# Nanobody design against a DUF4920 domain-containing protein

Target sequence: MKKVFLSLLVAGFTLIANAQPPAGDAKPGEWYGEKITTDGAVAINDAVAKLSDGKEKVDGKIKAKITDVCPKKGCWLKLELANGETAMVKMKDYGFFLPVAAIGKTVVIDGEMKMKTTSVAELKHYAEDAKKSKEEIAKITEPKKEIRVEAKGIVIVE

Starting nanobody, numbered sequentially rather than by an antibody scheme: QVQLVESGGGLVQAGGSLRLSCAASGSTISIYSIGWYRQAPGKQRDFLAVIYSSGVTKYADSVKGRFTISRDNAKNTAYLQMNSLKVEDTAVYYCAARGYGSTTLDYWGQGTQVTVSS

Computed backbone of the complex, before any changes:
């Protein structure tokens, strides 16, 4: 009887609540996923330069500023790049999440970074699906590049 | 879909100020990062400033301290306050909206001319 009532109260709570980002202040030293050290981390724009030179991927530790955290679950991040660009971070196997308080913080991420390229043909196809005019579609002349990171672990450093 | 219209450009003397507006329609800008860029004749388009959906901002070194980006989500508008203008700031100014992921299209305005006279 008591266990059934407690279970119903807890179950009612979990049935009502949508998944939320973890609570917390994202203080320096807090980590998520695999616990990692910060030694050997490189600035993200230096790692991006290696991809631009034709490397398929860059493995290792990257230092970067978080611009956005998924407000639903904290399951993805955006990292600041040059010129107003961002990199998208996904957590490996959805194994961990970050609090919204991590927005604006500098982190070290251990993971794998790759360039994803969407071709002109694919972009035109998306524009057609979105019912853009012929004039708008004709302006699509360059591929879109996105930097993607699959993170094993993340530590707040500032 | 987002449509962007820049306004507030014009002729201004060096040392003066202008405030550019980027009015959006078709969708709320609250889910986009909004950037300002400029292009002088014969040159490539230069990045100036961005405000991310989170409110975090970034500025190019050439305008840091003189330009301020902001957004008003209720008015669906982003702004670029330009102070201490120099002749070198003469260009067509563009705003752009960028959404999530590699499959999201970028949206650009048509541009507004800013001319700074000595």
């Amino acid at each position: 009887m008591k266990k059934v009532f407690l279970s119903l109260l807890v179950a009612g709570f979990t049935l009502i609540a949508n998944a939320q980002p973890p609570a917390g202040d994202a203080k320096p030293g807090e980590w998520y996923g695999e616990k990692i050290t910060t030694d050997g981390a490189v600035a993200i724009n230096d790692a991006v330069a290696k991809l631009s030179d034709g490397k398929e991927k860059v493995d290792g530790k990257i230092k970067a500023k978080i611009t956005d955290v998924c407000p639903k679950k904290g399951c993805w991040l955006k990292l600041e790049l040059a010129n107003g660009e961002t990199a998208m971070v996904k957590m490996k196997d959805y194994g961990f999440f970050l609090p919204v308080a991590a927005i604006g913080k500098t982190v070290v991420i251990d993971g794998e970074m790759k360039m994803k390229t969407t071709s002109v043909a694919e972009l035109k196809h998306y524009a057609e699906d979105a019912k853009k005019s012929k004039e708008e579609i004709a302006k699509i002349t360059e591929p879109k590049k996105e930097i993607r990171v699959e993170a094993k672990g993340i530590v707040i450093v500032e | 879909q987002v449509q962007l219209v820049e306004s507030g450009g014009g002729l201004v003397q060096a040392g003066g100020s202008l405030r550019l507006s980027c009015a959006a329609s078709g969708s709320t800008i609250s889910i986009y990062s909004i950037g300002w860029y400029r292009q002088a004749p014969g040159k490539q388009r230069d990045f100036l400033a961005v405000i991310y959906s989170s409110g975090v901002t970034k500025y190019a070194d050439s305008v840091k301290g003189r330009f301020t980006i902001s957004r008003d989500n209720a008015k669906n508008t982003a702004y670029l306050q330009m102070n201490s203008l120099k002749v070198e700031d003469t260009a067509v100014y563009y705003c752009a909206a960028r959404g999530y992921g590699s499959t999201t299209l970028d949206y650009w305005g048509q541009g507004t001319q800013v001319t700074v006279s000595s």

None of these binders has been made or tested, and all structures and binding effects are predictions.

## CDR3 position 105 and the CDR2 face

In this binder, L105F reduces predicted binding. The binder's L105, in CDR3, has no lasting contact with the target, and the mutant cannot be placed reliably, so the contacts do not explain the loss. The starting design remains the parent sequence.

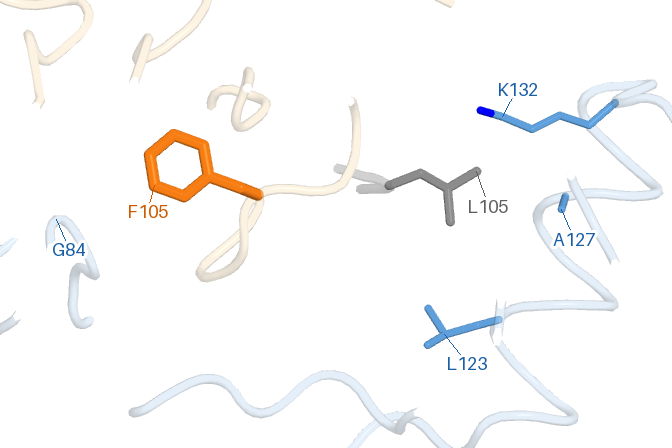
L105F overlaid on the earlier pose near target G84, L123, A127 and K132, with the old side chain gray, the new one orange and the target's residues blue. These views use one predicted model apiece and draw its polar contacts as dashes; the discussion ignores those that don't recur across predictions.

The next mutant combines V56E with L105F, and its predicted binding is stronger than the parent's. In CDR2, V56 only grazes target K65, T67, I103 and G104, whereas E56 forms a salt bridge with K65. F105 brushes target G84. The pose shifts: the backbone of binder Y100 gains a hydrogen bond to target K78, and binder R98 gains one to the backbone of target G84. Since L105F alone is unfavorable, the gain points to V56E, probably because it offers the lysine a complementary charge. Both changes enter the parent sequence.

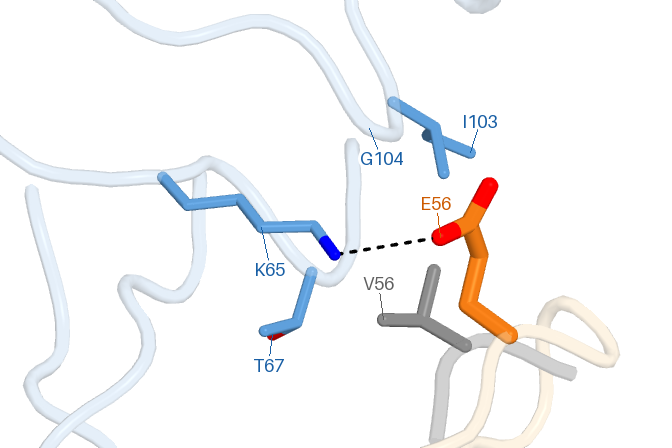
V56E beside target K65, T67, I103 and G104.

The Y52F/K58R mutant's predicted affinity falls sharply, and no dependable pose emerges. In the parent, both CDR2 residues lie against target E80, Y52 with a hydrogen bond and K58 with a salt bridge. Phenylalanine lacks the hydroxyl, while arginine keeps the charge but alters its reach and shape. Either could disturb the hold on E80, and neither is kept.

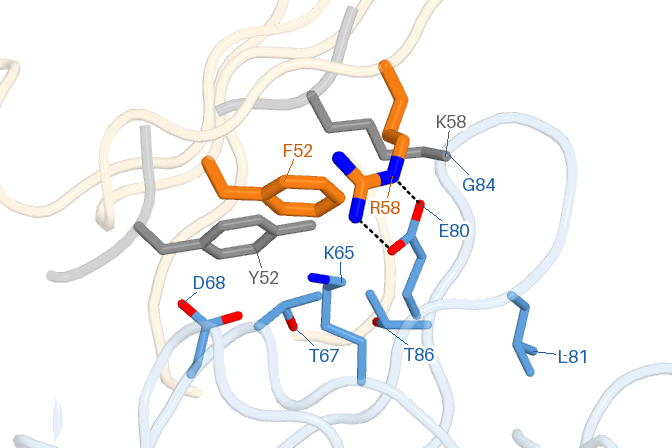
Y52F and K58R among target residues including T67, E80, L81 and T86.

## Target K65 and the CDR3 tip

Together, E56S and S102M greatly reduce predicted binding, leaving the binder's placement uncertain. Serine at 56 cannot form the salt bridge with target K65. The binder's S102 bonds to target K78 through its backbone, which methionine could also do in principle, although its bulk might disturb the loop. The two effects cannot be separated, and the parent stands.

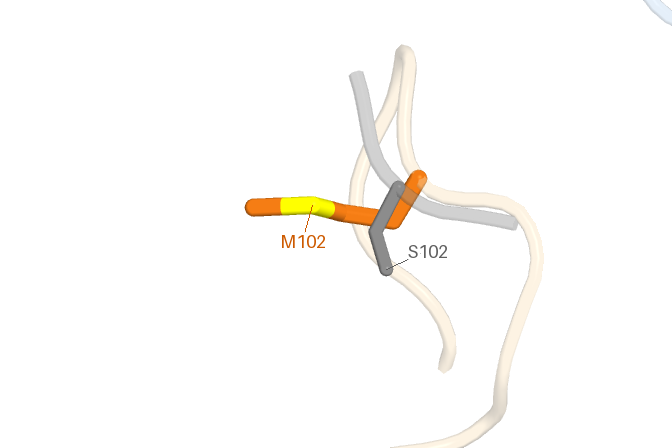
S102M overlaid on the earlier pose, with no target residue near enough to draw.

For the E56W/T103K mutant, computed binding is much weaker than the parent's, again without a trustworthy pose. Tryptophan removes the charge facing target K65. The binder's T103 nestles against target T86, A87 and M88 and hydrogen-bonds to E146, a setting that a long lysine may fit poorly. Both changes are dropped.

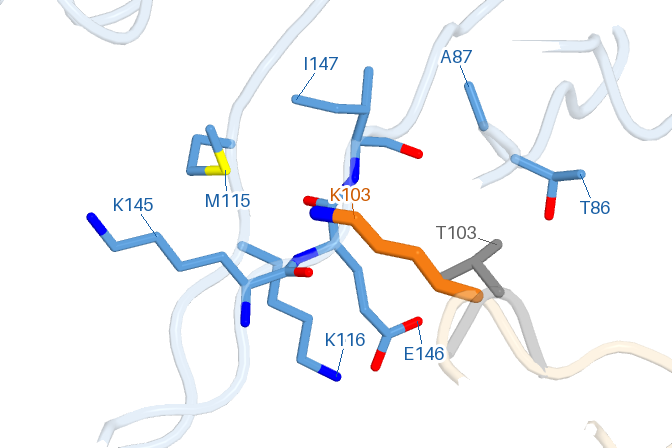
T103K overlaid on the earlier pose near target T86, A87, E146 and I147.

The G101D mutant's predicted affinity increases. The binder's G101 skims target M88, and D101 makes only slight contact with K78 and M88, while binder T104 gains a hydrogen bond to target K144. Aspartate may restrain the CDR3 loop or suit the nearby lysines electrostatically, but it forms no salt bridge. G101D is carried forward.

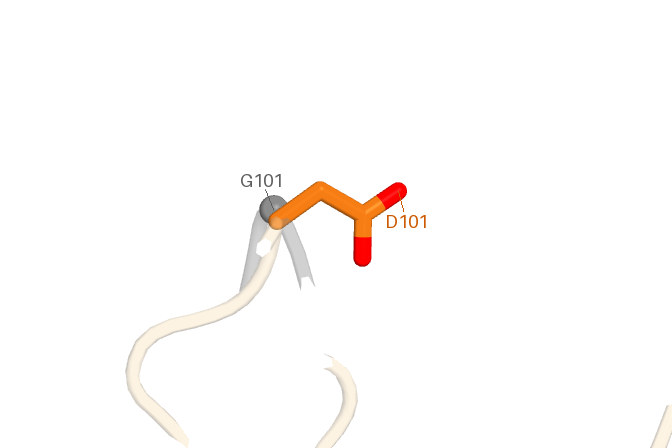
G101D, with no target residue near enough to draw.

In this binder, E56Q with S102D lowers predicted binding. Q56 rests against target I103 and no longer pairs with K65, while D102 keeps the backbone hydrogen bond to target K78. Glutamine is close to glutamate in size, so the missing charge is a plausible cause, though D102 may contribute. The parent is unchanged.

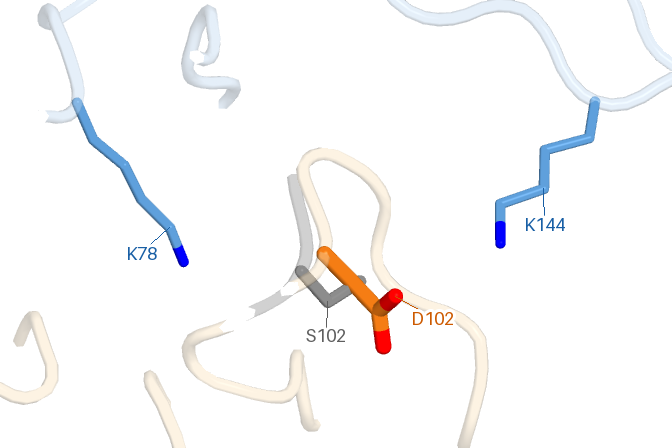
S102D near target K78 and K144.

## Target D68 and the T86 strand

With I31S and S53I, modelled binding is stronger than the parent's. Binder position 31, in CDR1, makes no sustained target contact as either residue. In CDR2, S53 hydrogen-bonds to target D68, which I53 only brushes. The contacts do not explain the gain, though they suggest that this serine's bond is dispensable. Both changes join the parent sequence.

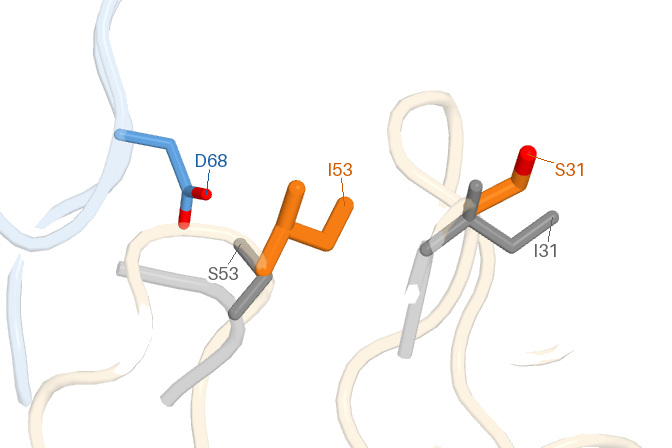
I31S and S53I, shown with target D68.

The T103K mutant's predicted affinity drops steeply. K103 keeps a backbone pairing with target T86, forms a salt bridge with E85 and lies against I147. However, it gives up the threonine's close fit against target T86, A87 and M88 and its hydrogen bond to E146, and binder G99 loses a backbone bond to target K78. The new salt bridge apparently cannot replace a compact, polar fit. This change alone could account for much of the E56W/T103K result, and T103 stays.

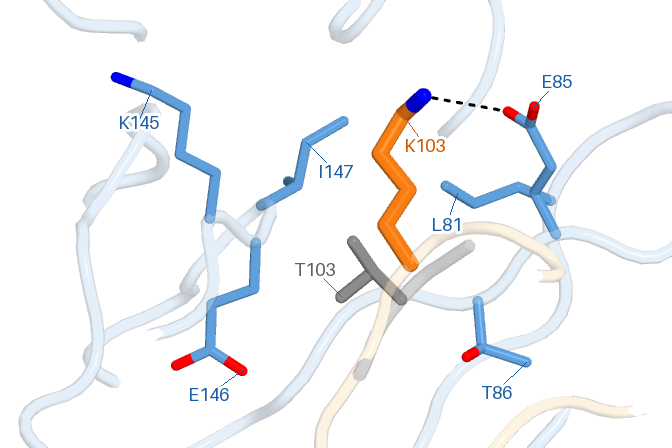
T103K near target E85, T86, E146 and I147, with the old binder overlaid on the new pose.

## Around target E80 and K144

Pairing Y52L with T104W severely reduces predicted binding, and the model finds no convincing pose. In the parent, binder Y52 lies against target T67 and E80 and hydrogen-bonds to E80, while binder T104 touches and hydrogen-bonds to target K144. Leucine has no hydroxyl, and tryptophan puts a large ring in place of a small polar group. Either could be responsible, and neither is retained.

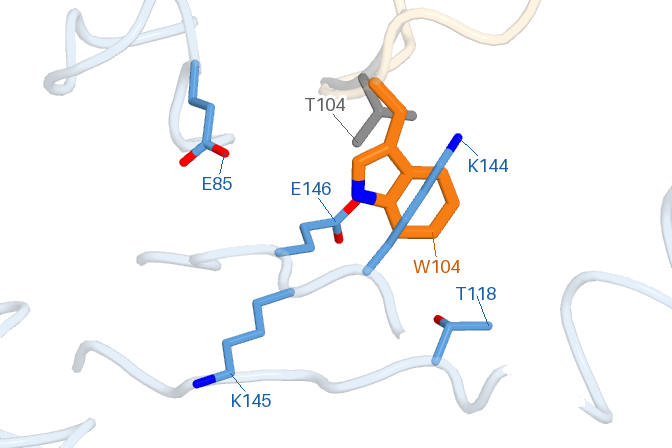
T104W near target E85, K144, K145 and E146.

For Y52I with S102R, binding is expected to be weaker than the parent's. I52 loses target E80 and only grazes T67. R102 keeps the backbone bond to target K78 but brings a positive charge close to target K144, and binder T104 loses its hydrogen bond to that lysine. Both lost contact and repulsion are plausible causes. The parent stands.

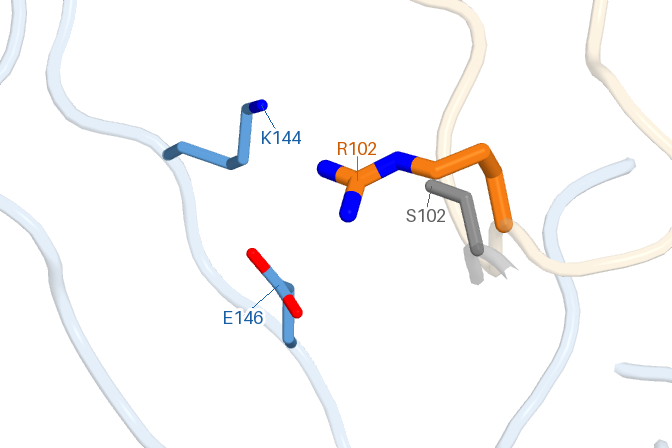
S102R near target K144 and E146.

The Y52M/Y100N mutant's computed affinity decreases. M52 still lies against target T67 and E80 but lacks the hydrogen bond. N100 keeps the backbone bond to target K78 while losing the tyrosine's contact with W76. Binder D101 gains contacts with target Y126, A127 and K132, and binder T104 no longer rests against K144. The new contacts seem not to offset the losses, and both tyrosines stay.

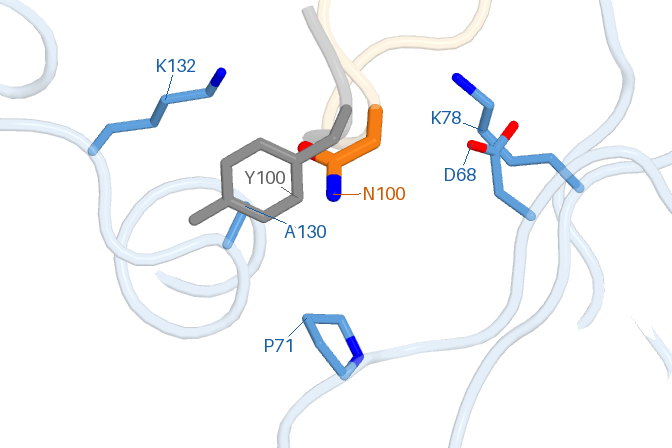
Y100N near target P71, K78, A130 and K132, with the old binder overlaid on the new pose.

## CDR2 from target K65 to P71

In this binder, E56W alone reduces predicted binding. W56 settles against target G104 instead of pairing with K65, and binder Y52 loses its hold on target E80. Binder S54 gains hydrogen bonds to target T67 and D68, apparently without making up the difference. With the valine, serine and glutamine results, this suggests that position 56 benefits from negative charge more than from bulk. E56 is retained.

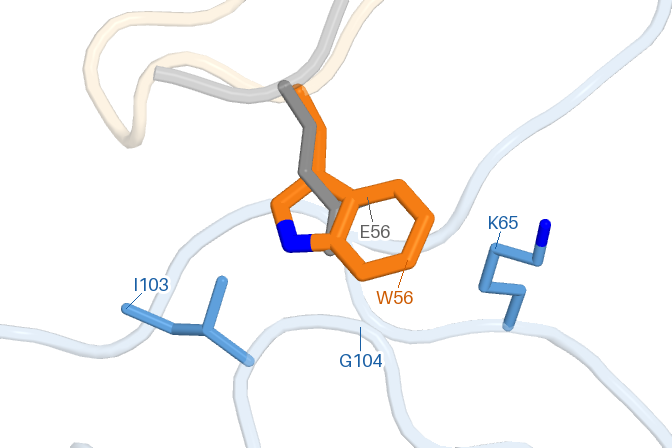
E56W beside target K65, I103 and G104.

The mutant carrying I53F and G99K is predicted to bind more strongly than the parent. Where I53 only brushes target D68, F53 lies against D68 and P71 and hydrogen-bonds to D68 through its backbone. Neighboring binder residues V50, Y52 and S54 gain contacts with target G84, T86 and T67, respectively. In CDR3, K99 only skims target K78, losing the glycine's backbone bond, and binder T104 loses its hydrogen bond to K144. Aromatic rings often sit well against proline, so F53 is the likelier contributor, but neither change is examined alone. Both enter the parent sequence.

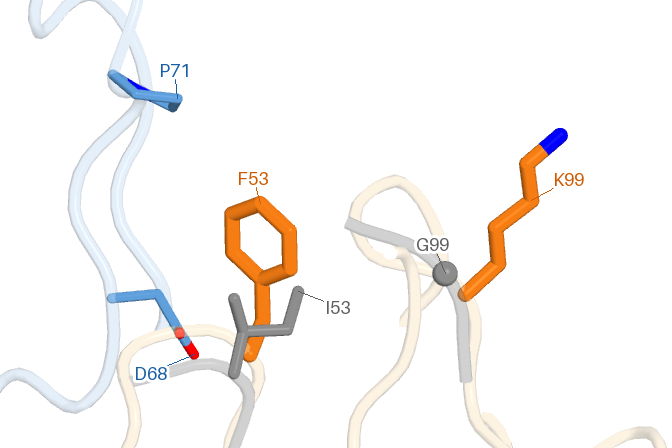
I53F and G99K, shown with target D68 and P71.

## The surface around target G84

The Y52A/F105W mutant's predicted affinity declines. A52 is too short to keep the tyrosine's contacts with target E80 and T86, and merely grazes T67 and D68. W105 makes only glancing contact with target G84 and E85, much as F105 does with G84, and binder V50 loses its contact with G84. The missing tyrosine is the more evident explanation, and the parent is kept.

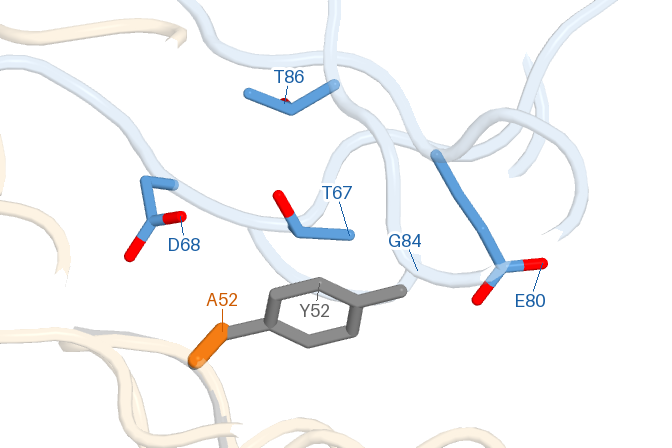
Y52A among target T67, D68, E80, G84 and T86.

Together, R98D and D106Q greatly reduce predicted binding, and no reliable pose remains. The binder's R98 sits near the like charge of target K78, but it also hydrogen-bonds to the backbone of G84 and lies against T86. Aspartate would remove that repulsion, yet it is short and cannot donate the same bond. Glutamine at 106 cannot keep the salt bridge with target K144. Either loss may matter, and neither change is kept.

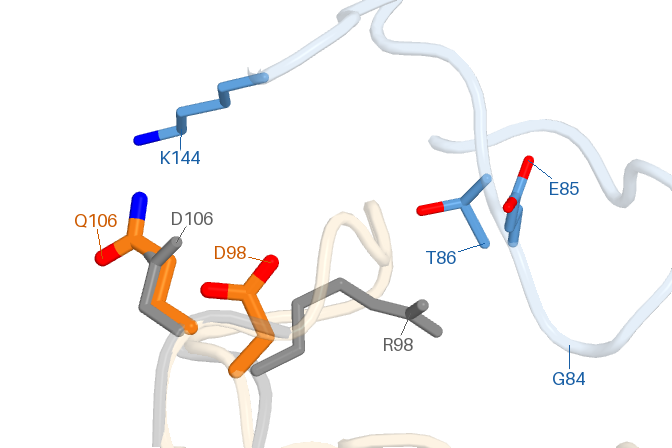
R98D and D106Q overlaid on the earlier pose near target G84, E85, T86 and K144.

## What the target favors

The best design is the I53F/G99K mutant, which differs from the start by I31S, S53F, V56E, G99K, G101D and L105F. Its predicted binding is far stronger than the starting design's, and its interface is modelled with confidence.

Final sequence: QVQLVESGGGLVQAGGSLRLSCAASGSTISSYSIGWYRQAPGKQRDFLAVIYFSGETKYADSVKGRFTISRDNAKNTAYLQMNSLKVEDTAVYYCAARKYDSTTFDYWGQGTQVTVSS

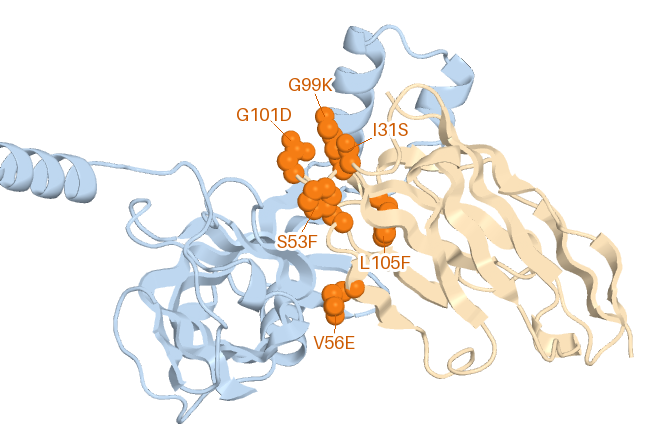
The final complex, with the target pale blue, the binder pale orange and side chains that differ from the start as orange spheres.

In CDR2, the predictions favor glutamate at 56 facing target K65, and Y52 and K58 holding target E80. Every mutant lacking Y52 fares worse, although each carries a second change. Phenylalanine at 53 appears to suit target D68 and P71, with binder S54 bonding to T67 and D68. Framework residues Y37 and F47 meet the target's N83–G84 loop.

In CDR3, they favor compact, polar T103 against target T86–M88 and E146, and aspartate at 101. They also support keeping R98 at target G84 and T86, and T104 and D106 at target K144, though this evidence comes from paired changes. Binder residues 100 and 102 hold target K78 through their backbones.

The predictions argue against uncharged residues at 56, lysine at 103 and, less certainly, added positive charge near target K144. They also discourage judging a change by one new bond, since T103K gains a salt bridge while losing much of its predicted affinity.